# Editing a minibinder against fungal cofilin

Cofilin is a small protein that binds and severs actin filaments. The target here was a cofilin from the leotiomyceta group of fungi, possibly just one domain of the full protein.

The target sequence: MPVSGLSVNPDCVSKFNELKLGRGGPKYIIYKISDDQKEIVVDEVGNEPDYDTFREKLIAKKEKTGKDRPSYAIYDVEFELEGGEGKRSKIAFITYINQDNTGVKSRMVYASSRETLKNALNGIAMNWQANDPGELEWADLLKEASKGKGTV

The starting design, a minibinder of 66 residues: MTKNEVISEAEKYVLYLVQEEPELSGKEKVNLFLNKFEELIEMATDGKEELKKAYRYFKKFVTKGV

The predicted pose of the binder on its target:
């Protein structure tokens, strides 16, 4: 039987474009690989302003086995520049794979398919790879997005 | 092969190992994939350094505790 690579469900791109426009679009998008492993799909979309709420959503995703499920995500990292020079925004592409509690097959599939999704999304400003929950801290993302010049 | 073709072939091979080789252990699948990815990188006509970084990243994620 032939094995095709993953397709990117059109909703993945359309929701990303809504977020990129910034006018009533979502604050974040969480992606997953479909259960049949044929496509990358939107798992969850939201506009909750609190980053820690989004972070906890990523950490809480589970496979049917009870192990952690990896995720890809887009998050609009918004910050204020020092000196009151206005707000800035950086679109972050996040890959979350908890190395300590994810099955090998799941790690293989998510790690190998990351570029397929990333290449479909034009306008990513920053790439963030998190291997455990401690690497999803807001302060670290803010520092990278703002190059140390921004505040919440 | 272009860089994007290498990435696409590597993804297809992972899916093949996961979907069509249920009797292979996770360790066997990882070893087969890493060997295949190295071969694909040697066939690349562009982006070899980026592909080598992707290889190191993938190896880290799939071989837990590397």
């Amino acid at each position: 039987m032939p094995v095709s690579g993953l397709s990117v469900n059109p909703d993945c791109v359309s929701k990303f474009n809504e977020l990129k426009l910034g006018r009533g679009g979502p604050k974040y998008i969480i992606y997953k690989i479909s259960d049949d492993q044929k496509e990358i799909v939107v798992d969850e979309v939201g506009n909750e302003p609190d980053y820690d709420t989004f972070r906890e959503k990523l950490i809480a995703k589970k496979e049917k086995t009870g192990k952690d499920r990896p995720s890809y995500a887009i998050y609009d990292v918004e910050f204020e520049l020092e000196g009151g020079e206005g707000k800035r925004s950086k679109i972050a592409f996040i890959t979350y794979i908890n190395q300590d509690n994810t099955g090998v097959k799941s790690r293989m599939v998510y790690a190998s398919s990351r570029e397929t999704l990333k290449n479909a999304l034009n306008g990513i400003a920053m790439n963030w790879q998190a291997n455990d929950p401690g690497e999803l801290e807001w302060a670290d993302l803010l520092k990278e997005a703002s190059k140390g010049k921004g505040t919440v | 092969m272009t860089k994007n073709e290498v990435i696409s072939e590597a993804e297809k091979y992972v899916l093949y190992l996961v979907q069509e080789e249920p009797e292979l252990s996770g360790k066997e699948k990882v070893n087969l994939f890493l060997n295949k990815f190295e071969e694909l990188i040697e066939m690349a006509t562009d982006g070899k350094e980026e592909l080598k970084k992707a290889y190191r990243y993938f190896k880290k994620f799939v071989t837990k505790g590397v």

The site centered on a helical stretch of cofilin from V104 to N119, where hydrophobic M108 and V109 lay among small polar residues such as S112, S113 and T116 and charged ones such as K105, R107 and E115. Around it were cofilin's N-terminal loop, from V3 to L6, and a patch of strand and loop containing I97, Q99, D100, Q129 and N131.

The binder met this surface with three helices. The first lay against cofilin's helical stretch and N-terminal loop, the second covered its M108, and the third reached the patch around its Q99.

All structures and outcomes here were computed, and none was measured. Each step made one edit to the parent sequence, meaning the best design up to that point, and was compared with it.

## Step 1: E11D

E11D was evaluated for its effect on binding, and the prediction was neutral. In helix 1, the binder's E11 had rested against cofilin's G5, L6 and S113, with hydrogen bonds to S113, T116 and the backbone of L6. The shorter aspartate kept the bonds to L6 and S113 but lost the packing and the bond to T116.

Elsewhere, the binder's V14 and F33 lost some packing, while its N4 and Q19 gained hydrogen bonds to cofilin's N119 and Q37, respectively. These changes may have canceled out. The parent sequence kept E11.

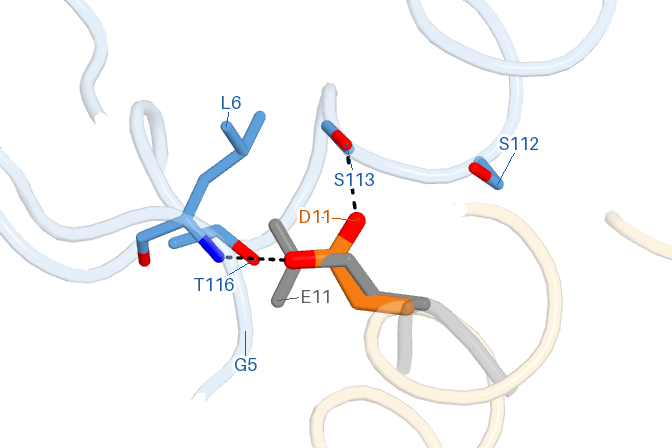
E11D beside cofilin's G5, L6, S112, S113 and T116, with the old side chain in gray, the new one in orange and the target's residues in blue. The close-ups each come from a single predicted structure, whose polar contacts are dashed; the discussion ignores those that don't recur across predictions.

## Step 2: K60T

The K60T variant was expected to bind on par with the parent sequence. The binder's K60, in helix 3, had made a hydrogen bond through its backbone to cofilin's Q99. Threonine made no lasting contact with the target, and the binder's E11 also slipped away from cofilin's G5. Apparently neither contact counted for much here. The edit was not carried forward.

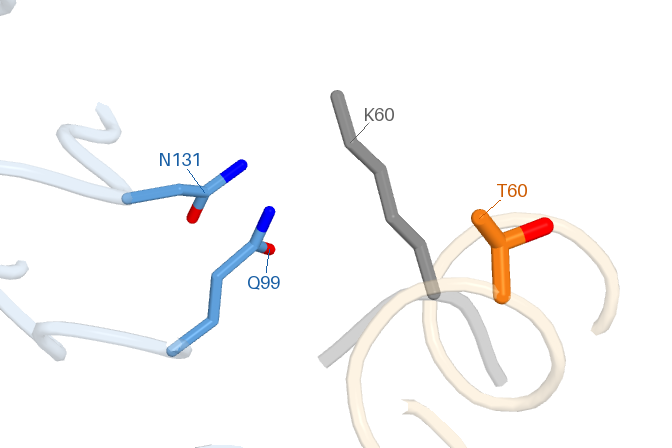
K60T with cofilin's Q99 and N131.

## Step 3: K64D

K64D was predicted to impair binding. The binder's K64, in the loop after helix 3, had lain against cofilin's Q99 and D100. With aspartate there, the binder could not be placed reliably on the target, so there were no new contacts to inspect. One plausible cause was repulsion between the new acid and cofilin's D100. The lysine stayed.

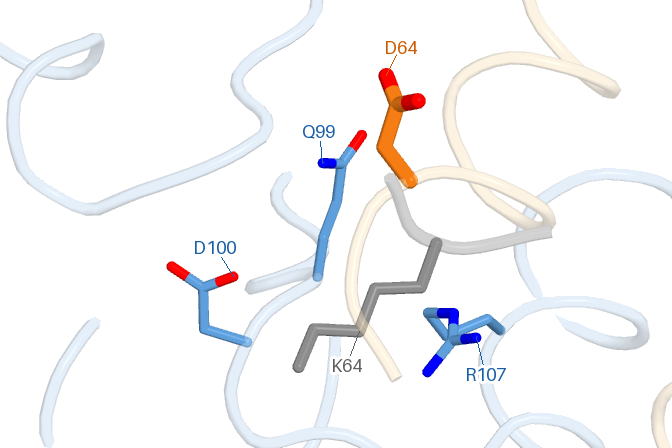
K64D with cofilin's Q99, D100 and R107.

## Step 4: I7Y

When I7Y was assessed, the computed effect on binding was strongly favorable. Both isoleucine and tyrosine at this helix 1 position leaned on cofilin's E115, and the only change elsewhere was that the binder's V62 stopped packing against cofilin's R107.

The contacts alone did not explain so large a gain. A tyrosine ring may cover the carbon chain of a glutamate more fully, while its hydroxyl suits polar surroundings. I7Y became part of the parent sequence.

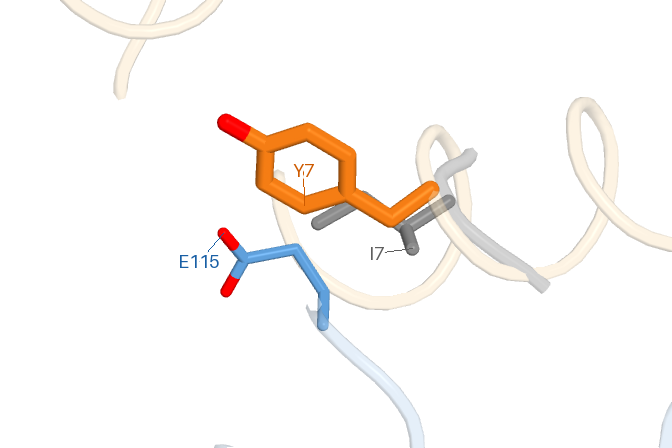
I7Y next to cofilin's E115.

## Step 5: F61N

The F61N variant was predicted to bind more strongly than the parent sequence. In helix 3, the binder's F61 had sat against cofilin's I97 and Q99, with its backbone hydrogen-bonded to R107. Asparagine kept the I97 contact and the backbone bond, gave up Q99, and added a hydrogen bond to cofilin's N131. A bond from the binder's Q19 to the backbone of cofilin's Q37 disappeared.

This patch of the target was largely polar, so a small amide able to pair with it may have fitted better than a hydrophobic ring. F61N was carried forward alongside I7Y.

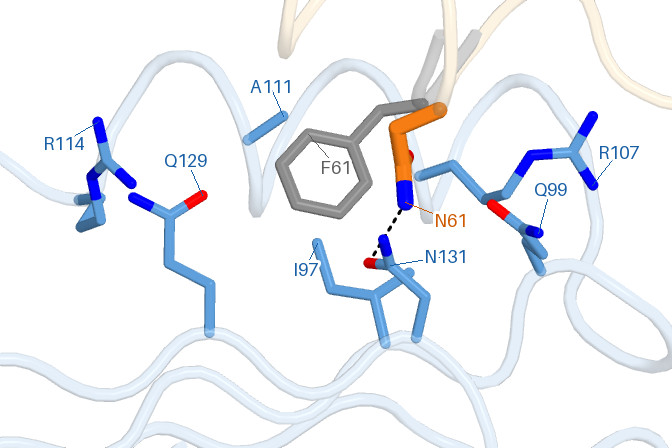
F61N among cofilin residues including I97, Q99, R107 and N131.

## Step 6: E11L

E11L severely impaired predicted binding. In the parent sequence, the binder's E11 nestled among cofilin's G5, L6, S112 and S113 and hydrogen-bonded to S113, T116 and the L6 backbone. The leucine variant gave no trustworthy model of the complex. Leucine's side chain cannot accept hydrogen bonds, so it would probably have covered those polar groups without satisfying them. The edit was dropped.

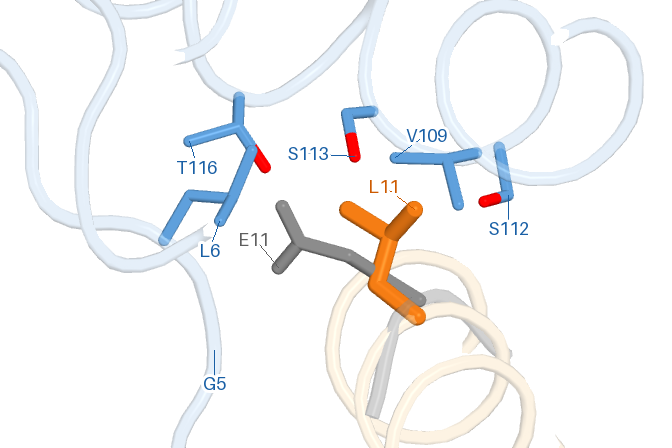
E11L, overlaid on the parent's pose, with cofilin's G5, L6, V109, S112, S113 and T116.

## Step 7: E11H

For E11H, the computed verdict on binding was strongly unfavorable, and the binder's position on cofilin became uncertain. Histidine can form hydrogen bonds, so polarity alone seemed insufficient here. Its rigid, mostly neutral ring probably could not bridge cofilin's L6 backbone and the hydroxyls of S113 and T116 as the carboxylate had. Glutamate remained in place.

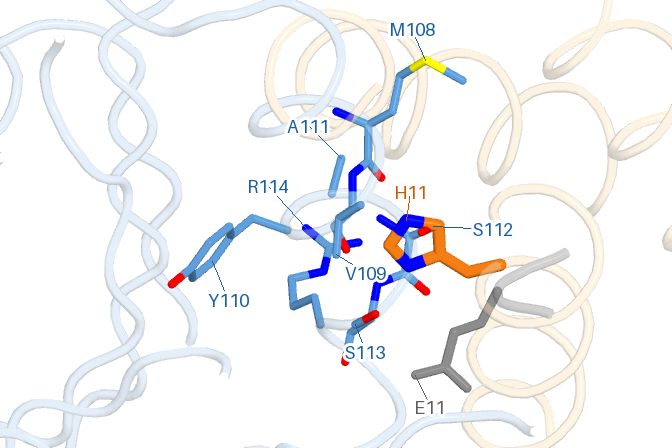
E11H, overlaid on the parent's pose, with cofilin's M108 through R114.

## Step 8: Y7W

The Y7W variant was expected to bind more weakly than the parent sequence. Tryptophan still lay against cofilin's E115, as tyrosine had. Elsewhere, the binder's K29 was no longer near cofilin's K105, and separating like charges should not hurt, so the contacts left the decline unexplained. With isoleucine and tryptophan both ranking below tyrosine, shape or the hydroxyl may have mattered more than bulk. Y7 was retained.

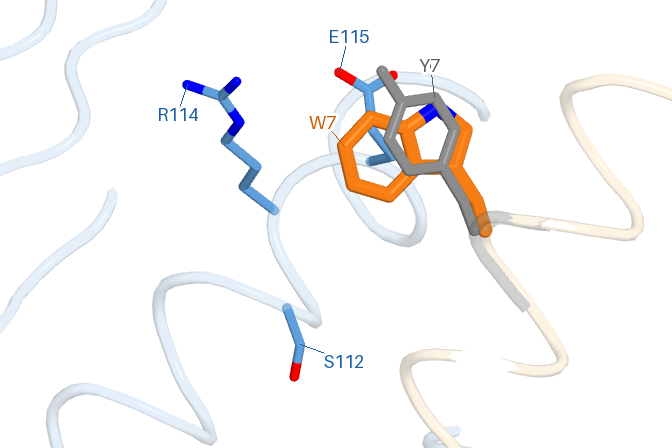
Y7W with cofilin's S112, R114 and E115.

## Step 9: V14T

V14T was predicted to weaken binding sharply. The binder's V14, in helix 1, had pressed against cofilin's M108, V109 and S112 at the middle of the site. Threonine has nearly the same shape, with a hydroxyl in place of one methyl group, yet no dependable binding arrangement emerged. Burying that hydroxyl against methionine and valine probably cost it its water contacts with little in return. The parent sequence kept valine.

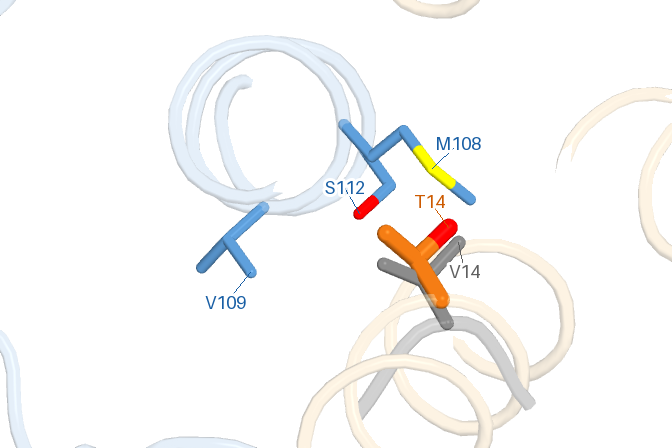
V14T, overlaid on the parent's pose, with cofilin's M108, V109 and S112.

## Step 10: A10E

A10E was evaluated next, and the prediction was highly unfavorable. The binder's A10, in helix 1, had only grazed cofilin's S112, and the glutamate variant could not be positioned with any certainty. So slight a contact said little about the cause. There may have been no room for a long, charged side chain, either at the interface or among the binder's own helices. Alanine stayed.

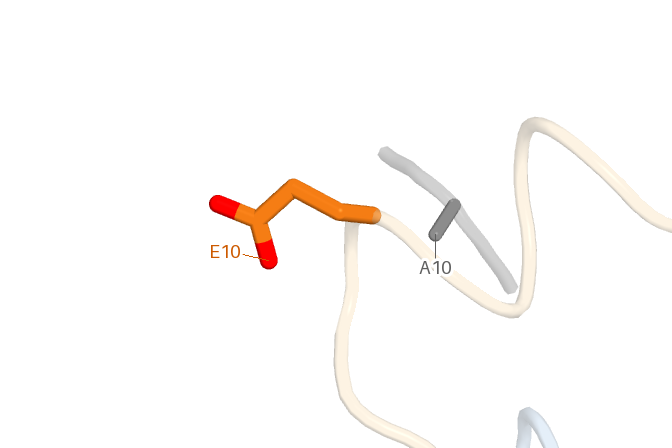
A10E, overlaid on the parent's pose, with no cofilin residue near enough to be drawn.

## Step 11: K64E

The K64E variant showed weaker modeled binding than the parent sequence. By this stage, the binder's K64 touched cofilin's Q99, formed a salt bridge with D100 and hydrogen-bonded through its backbone to R107. Glutamate kept only a faint contact with R107, and the binder's V66 came away from cofilin's V104.

Both acids tried at this position ranked below lysine, which suggested that a positive charge facing cofilin's D100 helped hold the binder's tail down. The edit was set aside.

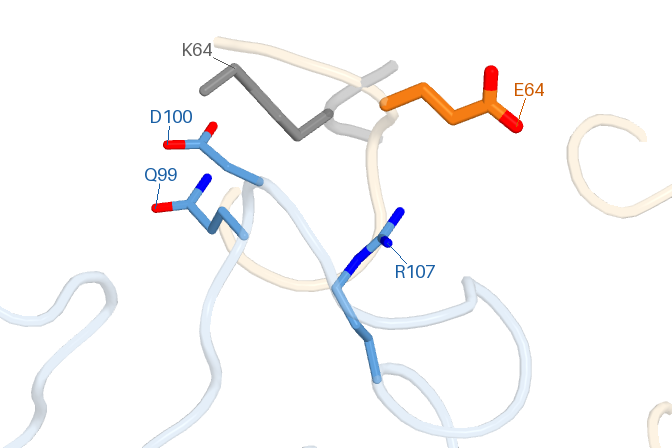
K64E with cofilin's Q99, D100 and R107.

## Step 12: K12N

K12N greatly reduced predicted binding. In helix 1, the binder's K12 had just brushed cofilin's V3, S4 and G5. Asparagine engaged them more closely, packing against S4 and hydrogen-bonding to the backbones of V3 and G5. The binder's Y57 also gained a hydrogen bond to cofilin's Q129, and its F58 reached cofilin's M108. In exchange, the binder's Y16 and K64 lost their packing against cofilin's V3 and Q99, respectively.

These changes did not readily account for so large a drop, a reminder that added hydrogen bonds need not make a better design. K12 was kept.

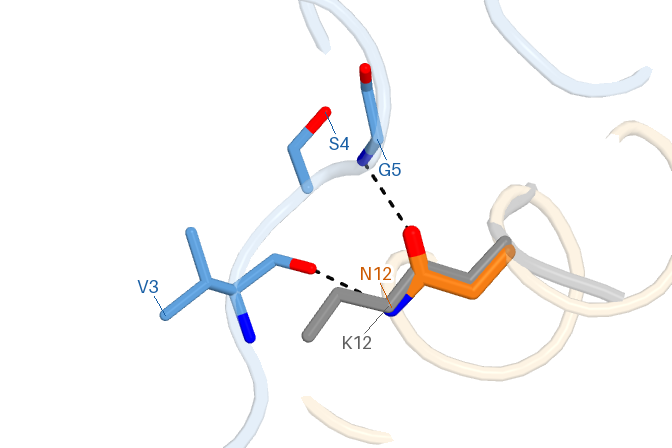
K12N beside cofilin's V3, S4 and G5.

## Step 13: E11Y

The computed effect of E11Y on binding was strongly unfavorable, and the variant had no convincing placement on the target. Tyrosine carries a hydroxyl, but at the far end of a large ring. It was probably too bulky for the niche between cofilin's N-terminal loop and S113, and unable to reproduce glutamate's hydrogen bonds there. The parent sequence was unchanged.

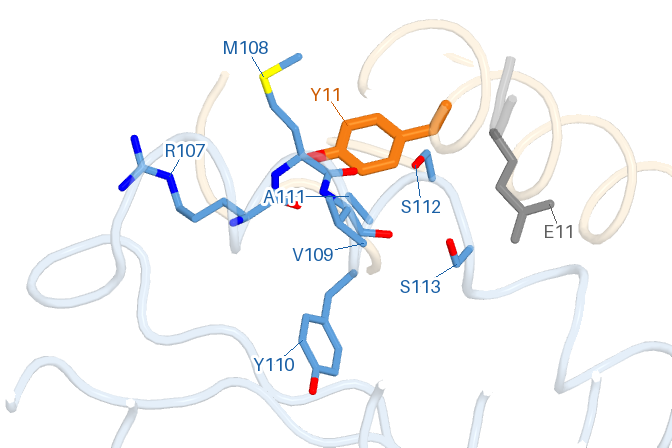
E11Y, overlaid on the parent's pose, with cofilin's R107 through S113.

## Step 14: E11F

The E11F variant was expected to bind far more weakly than the parent sequence, and it too yielded no reliable complex. Phenylalanine had no polar group to offer cofilin's S113, T116 or L6 backbone. Of the replacements tried for the binder's E11, only aspartate held level, which pointed to the carboxylate as the feature that mattered. E11 again stayed.

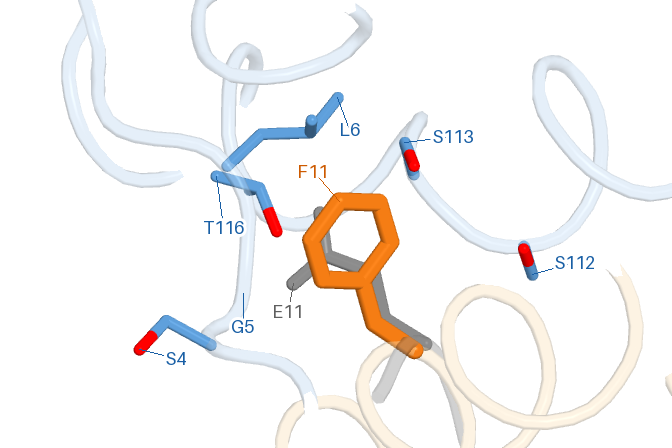
E11F, overlaid on the parent's pose, with cofilin's S4, G5, L6, S112, S113 and T116.

## Step 15: F33Y

F33Y was predicted to impair binding badly. The binder's F33, in helix 2, had formed part of the hydrophobic cover over cofilin's M108. Adding a hydroxyl to the ring was enough to leave the binding geometry unresolved. If the ring's tip was enclosed, that group could have crowded its neighbors or been buried without a partner. The edit was not adopted.

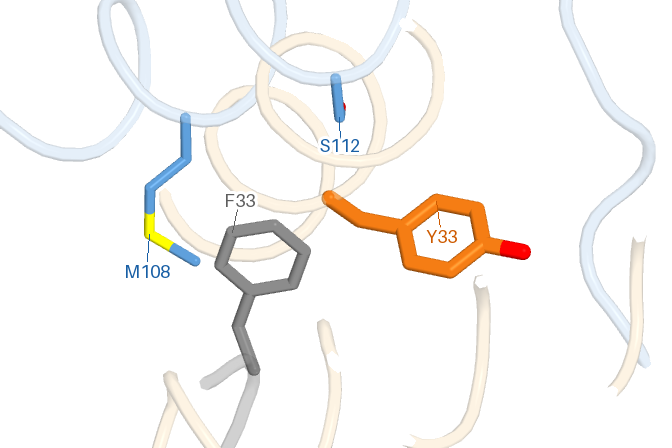
F33Y, overlaid on the parent's pose, with cofilin's M108 and S112.

## Step 16: L17Q

L17Q was assessed for its effect on binding, and the prediction was very unfavorable. The binder's L17, in helix 1, had made only glancing contact with cofilin's M108, and the glutamine variant found no well-defined seat on the target. That contact alone hardly explained the result. Leucine may have supported the binder's core or helped shield the hydrophobic center of the interface, both poor jobs for an amide. L17 remained.

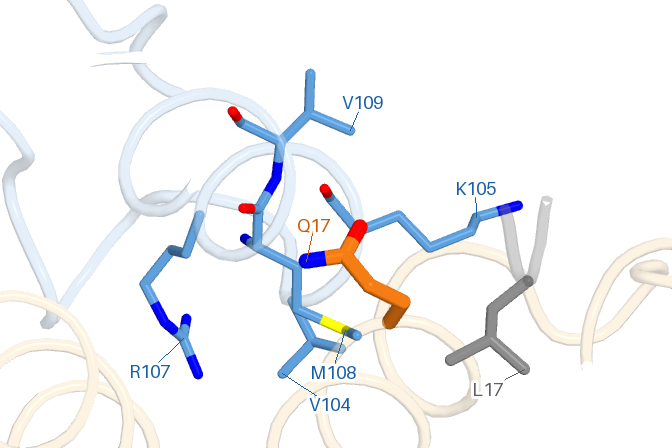
L17Q, overlaid on the parent's pose, with cofilin's V104, K105, R107, M108 and V109.

## Step 17: G26D

The G26D variant was predicted to bind more strongly than the parent sequence. In helix 2, the binder's G26 had scarcely reached cofilin's V104. Aspartate packed against that valine and formed a salt bridge with cofilin's K105.

The binder's own K29 also lay near that lysine, so the new negative charge may have eased a repulsion as well as adding an attraction. G26D was carried forward.

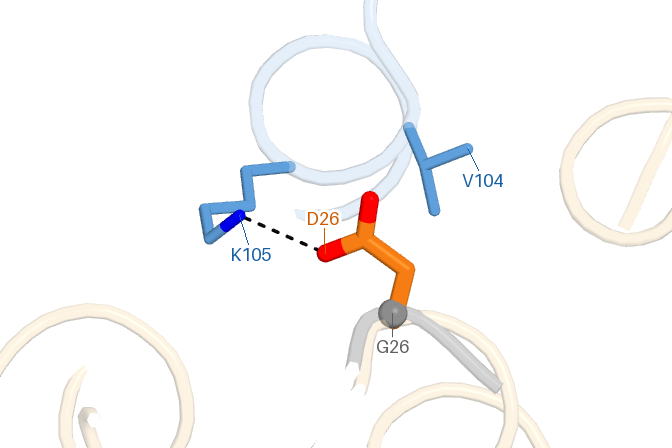
G26D with cofilin's V104 and K105.

## The design with I7Y, G26D and F61N

The best design in the series combined I7Y, G26D and F61N. It ranked far above the starting design in predicted binding, and its interface was modeled with confidence.

Its sequence: MTKNEVYSEAEKYVLYLVQEEPELSDKEKVNLFLNKFEELIEMATDGKEELKKAYRYFKKNVTKGV

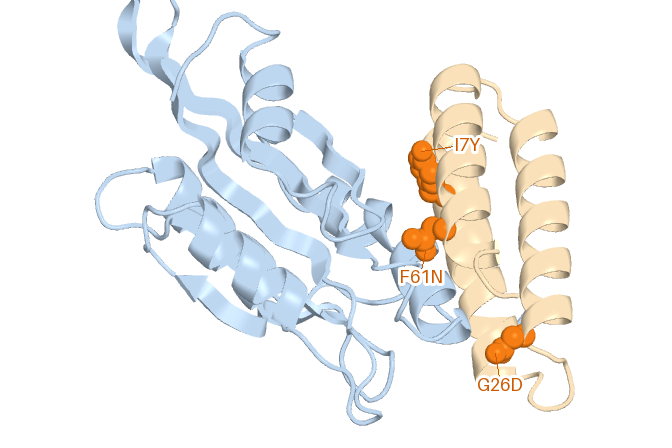
The whole complex, with cofilin in pale blue, the binder in pale orange and the side chains from I7Y, G26D and F61N as orange spheres.

## What this cofilin wants from a binder

The predictions favored a hydrophobic center around cofilin's M108 and V109, supplied by the binder's V14, L15, V18, V30, F33 and V62, with L17 at its edge. Of these, only positions 14, 17 and 33 were varied, and each fared far worse with a more polar side chain, even one of similar shape.

Beside that center, they favored a carboxylate at binder position 11, linking cofilin's L6 backbone to S113 and, with glutamate, to T116. Aspartate did about as well when it was tried, whereas leucine, histidine, tyrosine and phenylalanine did far worse. At binder position 7, over cofilin's E115, tyrosine was preferred to both isoleucine and tryptophan.

Around the rim, the predictions favored matching the target's polar groups: aspartate at binder position 26 for cofilin's K105, asparagine at 61 for its N131, and lysine at 64 for its D100. Binder position 60 tolerated threonine in place of lysine. The other changes to avoid, by these predictions, were an acid at binder position 64, glutamate at 10 and asparagine at 12. The binder's A10, K12 and L17 all made little contact with cofilin, yet the edit tried at each carried a large predicted cost, so light contact was no sign that a position was free to change.